Mutating a nanobody against prephenate dehydratase

An arginine in a loop just beyond a helix is the landmark of this site on prephenate dehydratase from Pseudomonadota. The neighbouring helix offers a nanobody small hydrophobic side chains, and a strand lies nearby.

The target sequence is: MVLAKRNNSDEIKTVATHPAPQSLVAHQYDKIFANSNADAAVLCKAERADACITTLVAAKRYELNIVKKFGQVPMAFLLHSLKSAHHEAI

The starting nanobody is: QVQLQESGGGLVQPGGSLTLSCAASGYTSSIFSMGWFRQAPGKENEGVAAIYSRNGFTTYADSVKGRFTISRDNAKDTVYLRMNSLKPEDTAIYYCASDSLRNKNPGEYEYWGQGTQVTVSS

The two are predicted to dock like this:
Amino acid sequence: MVLAKRNNSDEIKTVATHPAPQSLVAHQYDKIFANSNADAAVLCKAERADACITTLVAAKRYELNIVKKFGQVPMAFLLHSLKSAHHEAI
Amino acid sequence: QVQLQESGGGLVQPGGSLTLSCAASGYTSSIFSMGWFRQAPGKENEGVAAIYSRNGFTTYADSVKGRFTISRDNAKDTVYLRMNSLKPEDTAIYYCASDSLRNKNPGEYEYWGQGTQVTVSS
């Protein structure tokens, strides 16, 4: 699961999400509910929301910028730094 | 309130073309999206295509991608579905639907037209 947004650098106030992963949306953001993870990405692309919680596949399909990845550790991250416990999304 | 009126349905041969129109009236400035749905006898209603008012973004069902084109006029009150390379499986009642900018549950379309029949047969 990823947090993604359009390429324009707008401030995030609203986040489209299916109800199931809605806990991934930080408390300061307003939620807009979508019927699926793919529909959440459509709502973001259609400018109904500033960002979305969706799958990596859907975010790439709609050419969204990935802001954060949830629950993934890329193998390249382990080769880059052993001093940091924190990793930014791609 | 928004009212929707479909037109342009009819009988066409396989491989033919048809264009459906949907005219919106009432509080049309509140429209976030307009879309086409279809229902064949004994089957569930399925989404066909949608267009989104803020930036003109469009989506299509995989079964119609490359054959159907959704568009709208400059006033954004009329939406069109241009259907090319029609097949017998495209036979259905086609419904226009719309959703508003204020709906926190987008994709649950609020307003529906009466439907227009499209029949693809030799």
């Amino acid at each position: 699961m990823v947090l993604a947004k359009r390429n324009n650098s707008d401030e995030i106030k609203t986040v489209a999400t299916h109800p199931a992963p809605q806990s991934l949306v930080a408390h300061q953001y307003d939620k807009i509910f979508a019927n699926s993870n793919a529909d959440a990405a459509v709502l973001c692309k259609a400018e109904r929301a500033d960002a979305c919680i969706t799958t990596l596949v859907a975010a790439k399909r709609y050419e969204l910028n990935i802001v954060k990845k949830f629950g993934q550790v890329p193998m390249a991250f382990l080769l880059h730094s052993l001093k940091s416990a924190h990793h930014e999304a791609i | 309130q928004v009212q929707l009126q479909e037109s342009g349905g009819g009988l066409v041969q396989p491989g033919g073309s048809l264009t459906l129109s949907c005219a919106a009236s009432g509080y049309t400035s509140s429209i976030f999206s307009m879309g086409w749905f279809r229902q064949a006898p004994g089957k569930e209603n399925e989404g066909v295509a949608a267009i989104y008012s803020r930036n003109g973004f469009t989506t299509y069902a995989d079964s119609v991608k490359g054959r159907f084109t959704i568009s709208r006029d400059n006033a954004k009150d009329t939406v069109y579905l241009r259907m090319n390379s029609l097949k017998p499986e495209d036979t259905a009642i086609y419904y226009c639907a719309s959703d508003s900018l204020r709906n926190k549950n987008p994709g649950e379309y609020e307003y529906w037209g009466q439907g227009t029949q499209v029949t693809v047969s030799s």

All structures and binding outcomes here are computed, and none has been measured. Numbering is sequential along each chain and follows no antibody scheme.

At the start, the arginine, target R48, hydrogen-bonds to the binder's CDR3 backbone at L101 and N103, with binder F32 and P106 packed against it. From CDR2, Y52, F57 and T59 cover the helix around target V42 and A46, while binder R54 and N55 hydrogen-bond to the backbone of target E47 and K45, respectively. Each round mutates the best nanobody so far, the incumbent, and is judged against it.

In round 1, S33A+K104I+N105Y+P106A strengthens predicted binding. In CDR3, K104 only grazes target R48, whereas I104 packs against target I32 and F33, and Y105 also reaches F33. A106 keeps the proline's contact with target L43 but gives up I32 and R48. Both I104 and A106 form main-chain hydrogen bonds with target F33, suggesting that the loop now pairs with the strand, perhaps helped by the amide hydrogen that proline lacks. Position 33 in CDR1 makes no steady contact either way, and binder D62 loses its salt bridge to target R61. No one mutation can take the credit, and all four carry forward.

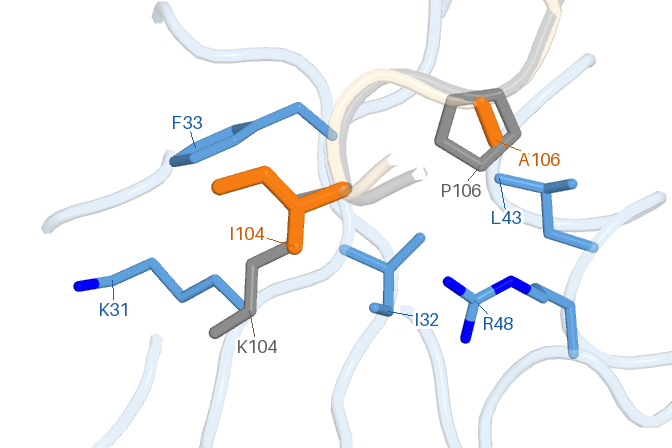
P106A and K104I near target I32, F33, L43 and R48, with the old binder overlaid on the new pose, old side chains gray, new ones orange and target residues blue. Dashes in these pictures mark polar contacts in a single prediction; some don't hold up in repeat predictions, and the text doesn't count them.

For round 2's N55L, predicted affinity falls steeply. This CDR2 asparagine hydrogen-bonds to target E47 and to the K45 backbone at the end of the helix. Leucine is similar in size but cannot make those bonds, which probably explains why no reliable pose emerges.

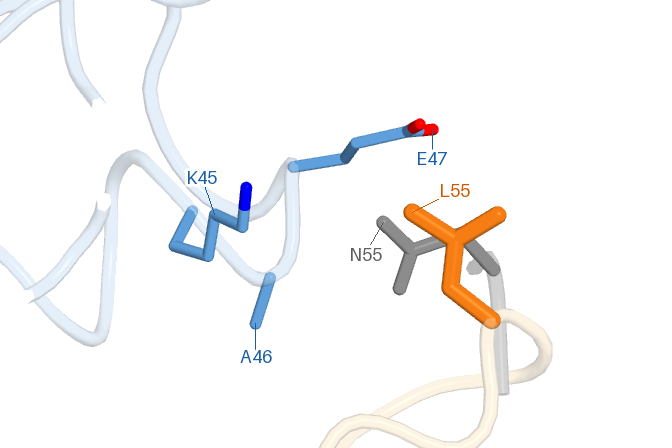
N55L beside target K45, A46 and E47.

With N55G+L101F+G107Y+E108I in round 3, modelled binding suffers badly, and the binder has no trustworthy placement. Glycine removes the polar side chain at 55. In CDR3, L101 and G107 bond through their backbones to target R48 and N35, and added bulk may disturb them, while E108 has no steady contact to lose.

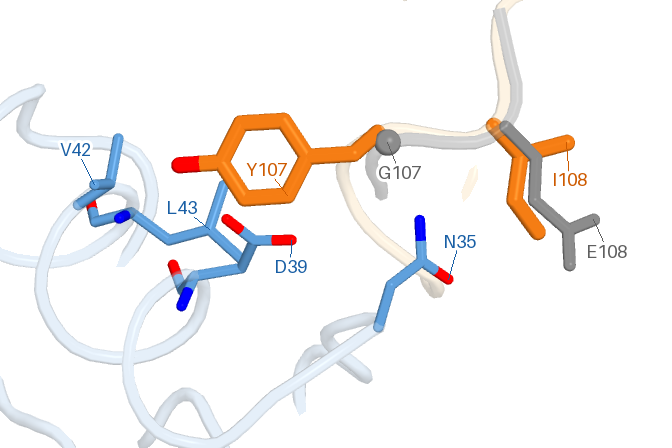
G107Y and E108I, laid onto the earlier pose, near target N35, D39, V42 and L43.

In round 4, N55D greatly weakens predicted binding and leaves the pose uncertain. Aspartate keeps the shape of asparagine but cannot donate a hydrogen bond to the target K45 carbonyl, and it puts negative charge beside target E47. Shape alone seems insufficient here.

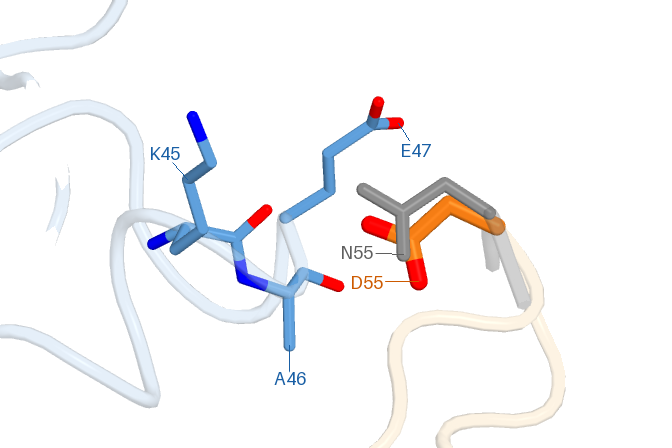
N55D on the earlier pose, with target K45, A46 and E47.

For Y52R+R54D in round 5, computed affinity drops sharply, with no convincing complex. In CDR2, a charged side chain replaces the ring covering target V42 and A46, and an acid replaces the arginine bonded to the target E47 backbone. Either mismatch could be responsible.

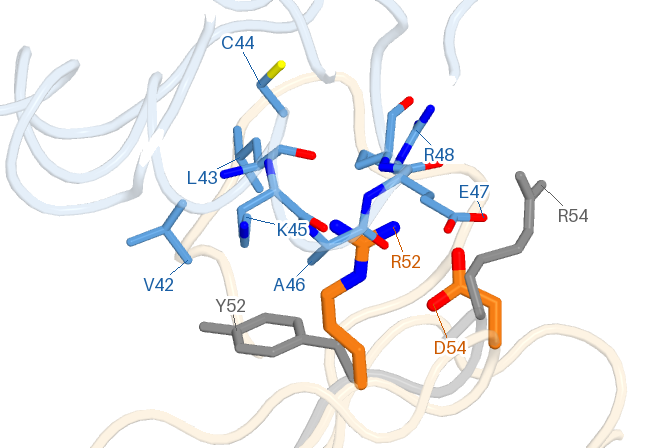
Y52R and R54D on the earlier pose, along target V42 to R48.

With Y52H+F57I+N103D+I104R in round 6, predicted binding suffers heavily. Both CDR2 aromatics on the helix shrink, and CDR3 acquires charges where it meets target R48, I32 and F33. Poorer hydrophobic packing is a plausible cause, though there is no dependable pose to inspect.

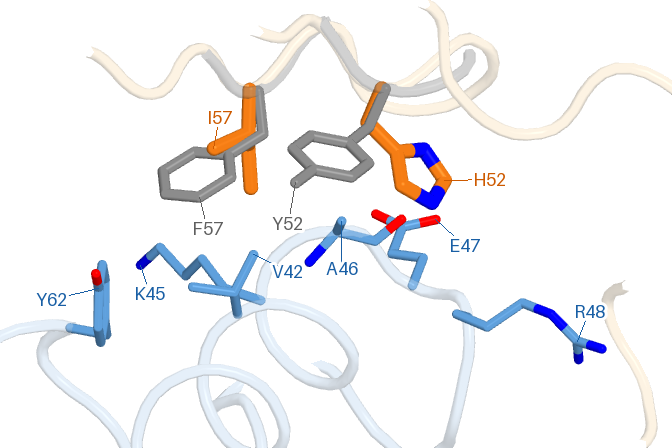
F57I and Y52H on the earlier pose, facing target V42, K45, A46 and Y62.

In round 7, N55L+L101F severely weakens modelled binding, and the placement is again unresolved. N55L does this on its own, so I can say only that phenylalanine at 101, beside target R48, does not rescue it.

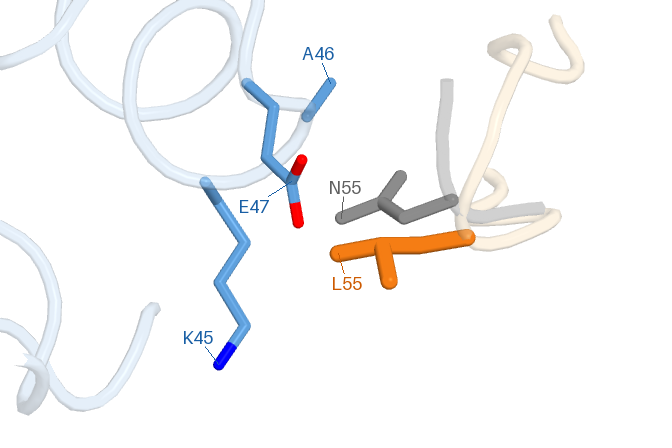
N55L with target K45, A46 and E47.

For N103S in round 8, predicted affinity rises, and the variant becomes the incumbent. Serine keeps this CDR3 position's backbone hydrogen bond to target R48, and binder L101 now packs against that arginine too. The smaller side chain may let the loop settle closer around it.

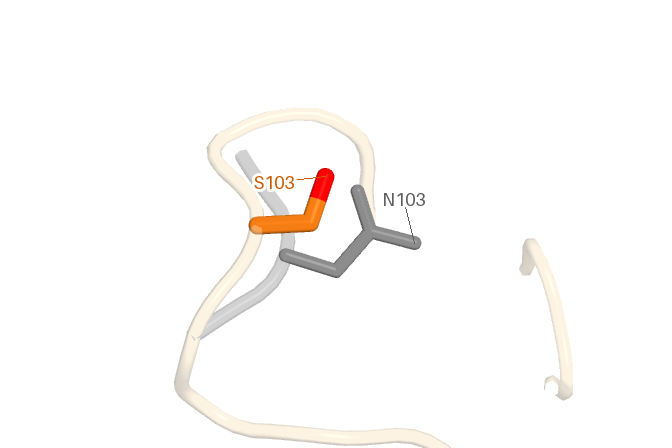
N103S, with the old binder overlaid on the new pose and no target residue near enough to draw.

With F32Y+Y105R in round 9, computed binding worsens greatly. In CDR1, Y32 still touches target L43 and R48 but loses A46, while binder R105 stays against target F33. Elsewhere, binder R54 loses its bond to the target E47 backbone, and binder I104 leaves target I32. The disturbance reaches across the interface, but cannot be assigned to either mutation.

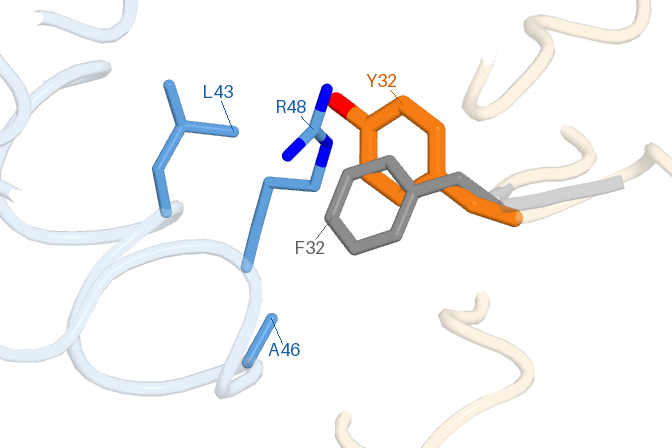
F32Y among target L43, A46 and R48.

In round 10, L101G+R102P+I104Y+A106F sharply weakens predicted binding, and no credible pose results. Glycine removes the side chain lying on target R48, proline constrains a position without steady contacts, and larger rings arrive where CDR3 pairs with target F33. Together they probably deform the loop.

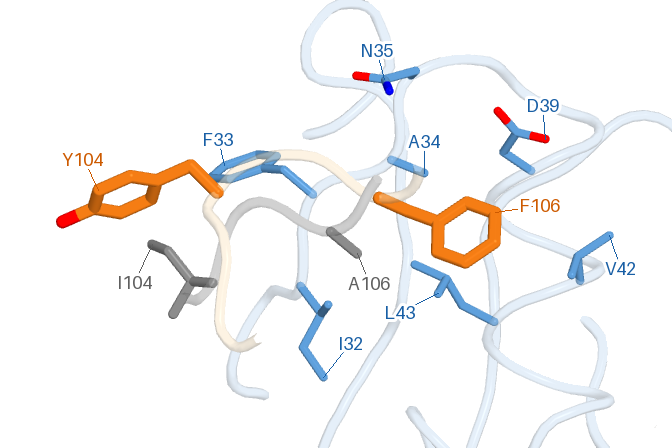
A106F and I104Y near target I32, F33, N35 and L43.

For F32G+E108D in round 11, modelled affinity rises. G32 gives up the ring's packing against target L43, A46 and R48. In CDR3, E108 sits near the like-charged target E88, whereas the shorter D108 just brushes target N35. The pose shifts, bringing framework F37 onto target I90 and taking binder I104 off target I32. Reduced repulsion or the new seating may outweigh the lost packing, but neither mutation is tested alone. Both carry forward.

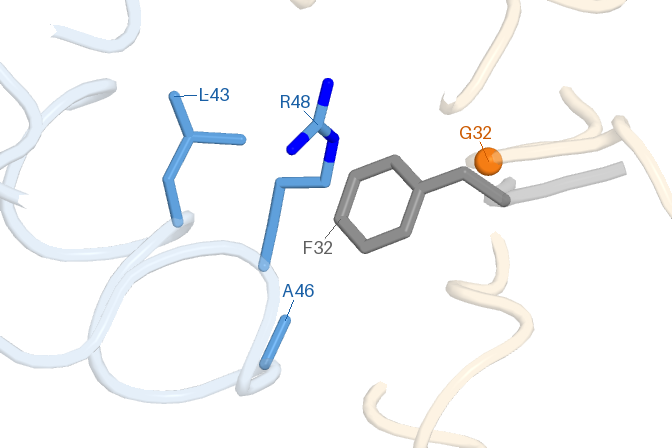
F32G beside target L43, A46 and R48.

With R54I+Y105L in round 12, predicted binding suffers severely, and the binder cannot be placed with confidence. Isoleucine cannot reproduce the CDR2 arginine's hydrogen bond to the target E47 backbone, and leucine removes an aromatic partner from target F33. Either loss might matter.

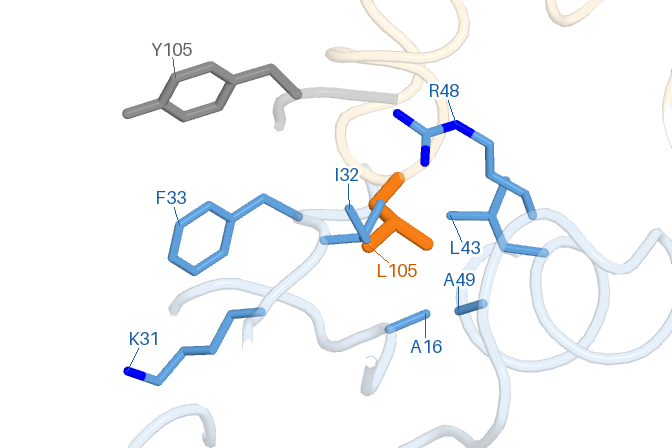
Y105L on the earlier pose, near target K31, I32 and F33.

In round 13, T59S+S100W+A106L+G107R greatly weakens computed binding. Serine trims the CDR2 side chain touching target V42, while three small CDR3 residues near target R48, L43 and N35 become bulky. I suspect crowding, although the pose is too uncertain to show it.

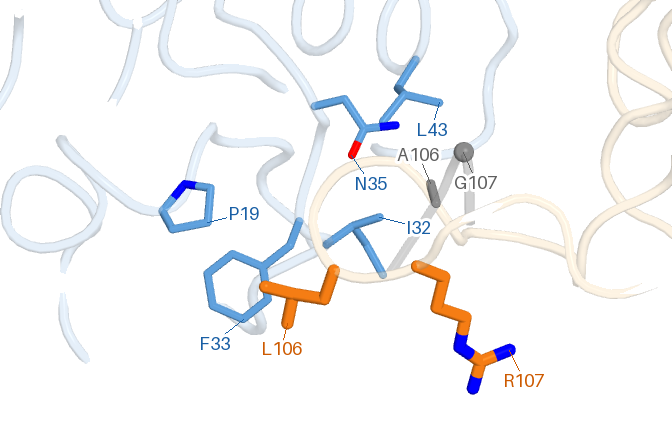
A106L and G107R on the earlier pose, near target I32, F33, N35 and L43.

For N55F+Y105R in round 14, predicted affinity falls far below the incumbent's, without a reliable pose. Phenylalanine, like every other replacement tried at 55, lacks a side-chain donor for the target K45 backbone. Exchanging tyrosine for arginine against target F33 may add to the cost.

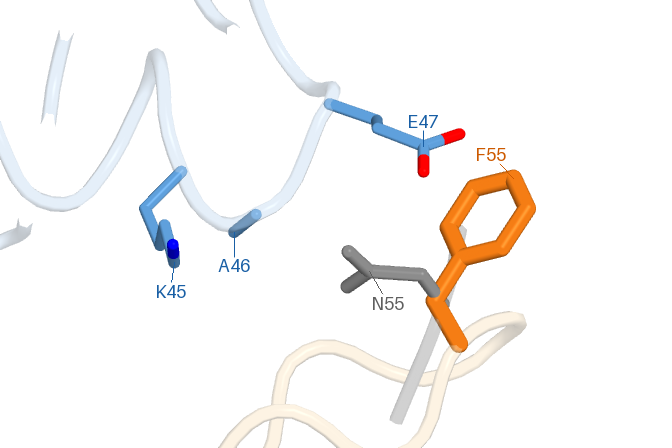
N55F on the earlier pose, beside target K45, A46 and E47.

With F57W+Y105M+G107E+D108H in round 15, modelled binding deteriorates badly, and no clear placement emerges. The ring against the target helices grows, the ring against target F33 disappears, and both residues near target N35 change in size and charge. Their effects cannot be separated.

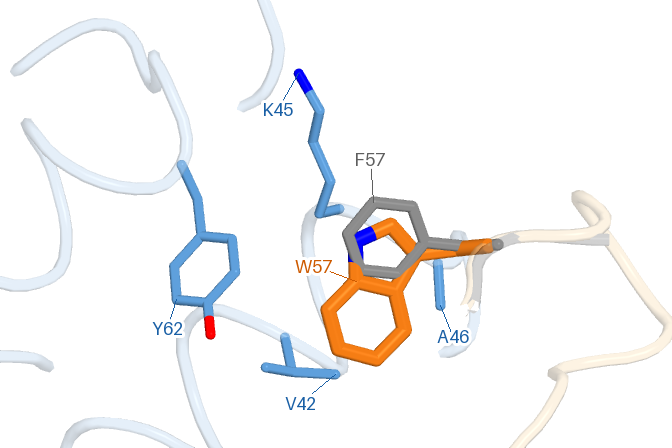
F57W on the earlier pose, with target V42, K45, A46 and Y62.

In round 16, A50S+S103G strongly weakens predicted binding. In CDR2, S50 loses the alanine's contact with target I90, and in CDR3, G103 loses the backbone bond to target R48. In the shifted pose, binder F37 also leaves target I90, and binder L101 loses its bond to target R48. A new salt bridge from binder D99 to that arginine apparently fails to compensate.

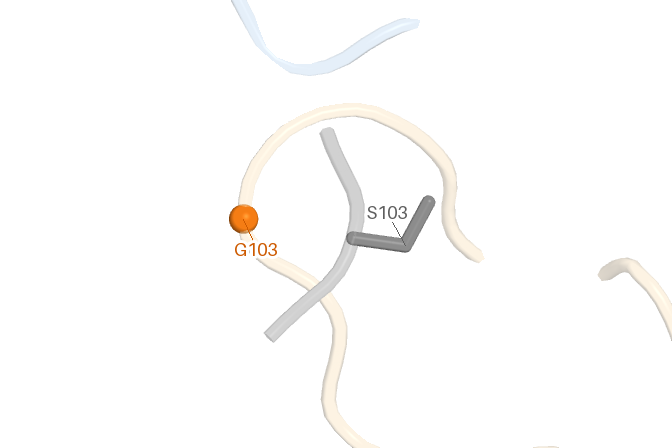
S103G, with no target residue close enough to show.

For S103H in round 17, computed affinity falls steeply. The bond from 103 to target R48 disappears and the pose shifts, with the same losses at binder F37 and L101 and the same D99 salt bridge. Changing 103 alone is thus enough for this rearrangement. Asparagine and serine may support a loop shape that flexible glycine and bulky histidine do not.

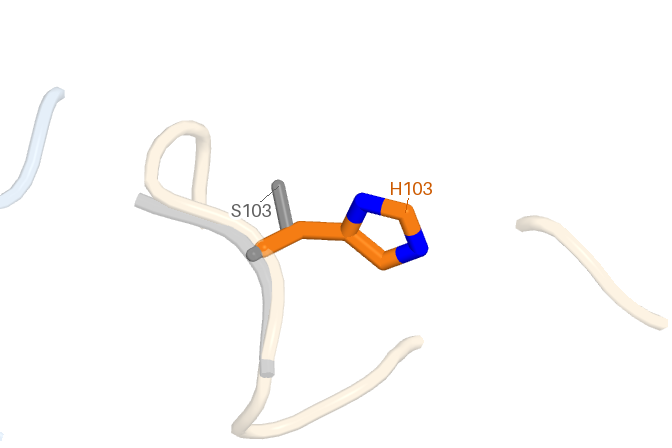
S103H, with no target residue within drawing distance.

With G107R in round 18, predicted binding suffers greatly. The CDR3 arginine packs against target N35, D39 and I90, forms a salt bridge with D39, and bonds to the I90 backbone, as binder Y109 now does too. Lost are the glycine's backbone bond to target N35 and binder T59's contact with target V42. The contacts do not readily explain so large a drop, though the loop may need glycine's backbone freedom.

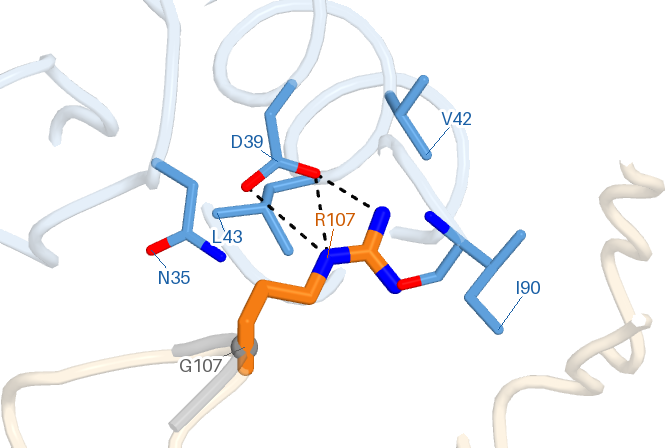
G107R among target N35, D39, V42, L43 and I90.

In round 19, F57L severely weakens modelled binding and leaves no dependable pose. This CDR2 ring spans target V42, K45, A46 and Y62. Leucine is also hydrophobic, so the ring's breadth and flatness are probably what suit the patch.

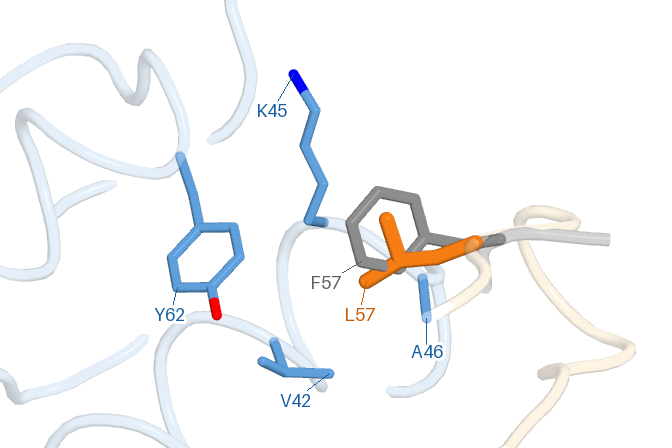
F57L on the earlier pose, facing target V42, K45, A46 and Y62.

The best design overall is the incumbent from round 11, carrying F32G+S33A+N103S+K104I+N105Y+P106A+E108D. It is predicted to bind far better than the start, with a confidently modelled interface.

Its sequence is: QVQLQESGGGLVQPGGSLTLSCAASGYTSSIGAMGWFRQAPGKENEGVAAIYSRNGFTTYADSVKGRFTISRDNAKDTVYLRMNSLKPEDTAIYYCASDSLRSIYAGDYEYWGQGTQVTVSS

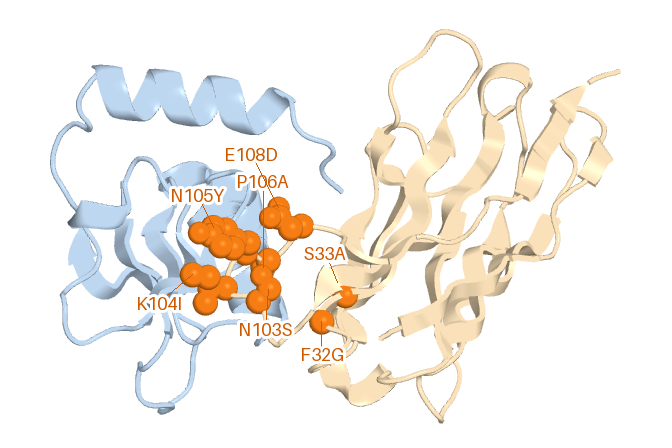
The whole final complex, with the target pale blue, the binder pale orange and side chains that differ from the start as orange spheres.

The predictions favor a binder whose CDR2 covers the helix at target V42 and A46 with aromatics and meets its end with hydrogen-bond donors. Single mutations make the strongest case for keeping binder N55 and F57, while the evidence for Y52 and R54 comes only from combinations.

In CDR3, they favor a backbone that bonds to target R48, F33 and N35. That goes with leucine at binder position 101, a small polar serine at 103, isoleucine and tyrosine against the strand at 104 and 105, alanine at 106 and glycine at 107. Binder F37 and A50 add hydrophobic contact with target I90, and the ring at binder position 32 is dispensable, at least alongside E108D.

The changes to avoid, on these predictions, are removing the amide at 55, trading the ring at 57 for an aliphatic side chain, and adding bulk at 103 or 107. The new salt bridges seen here do not appear to repay the backbone hydrogen bonds lost along with them.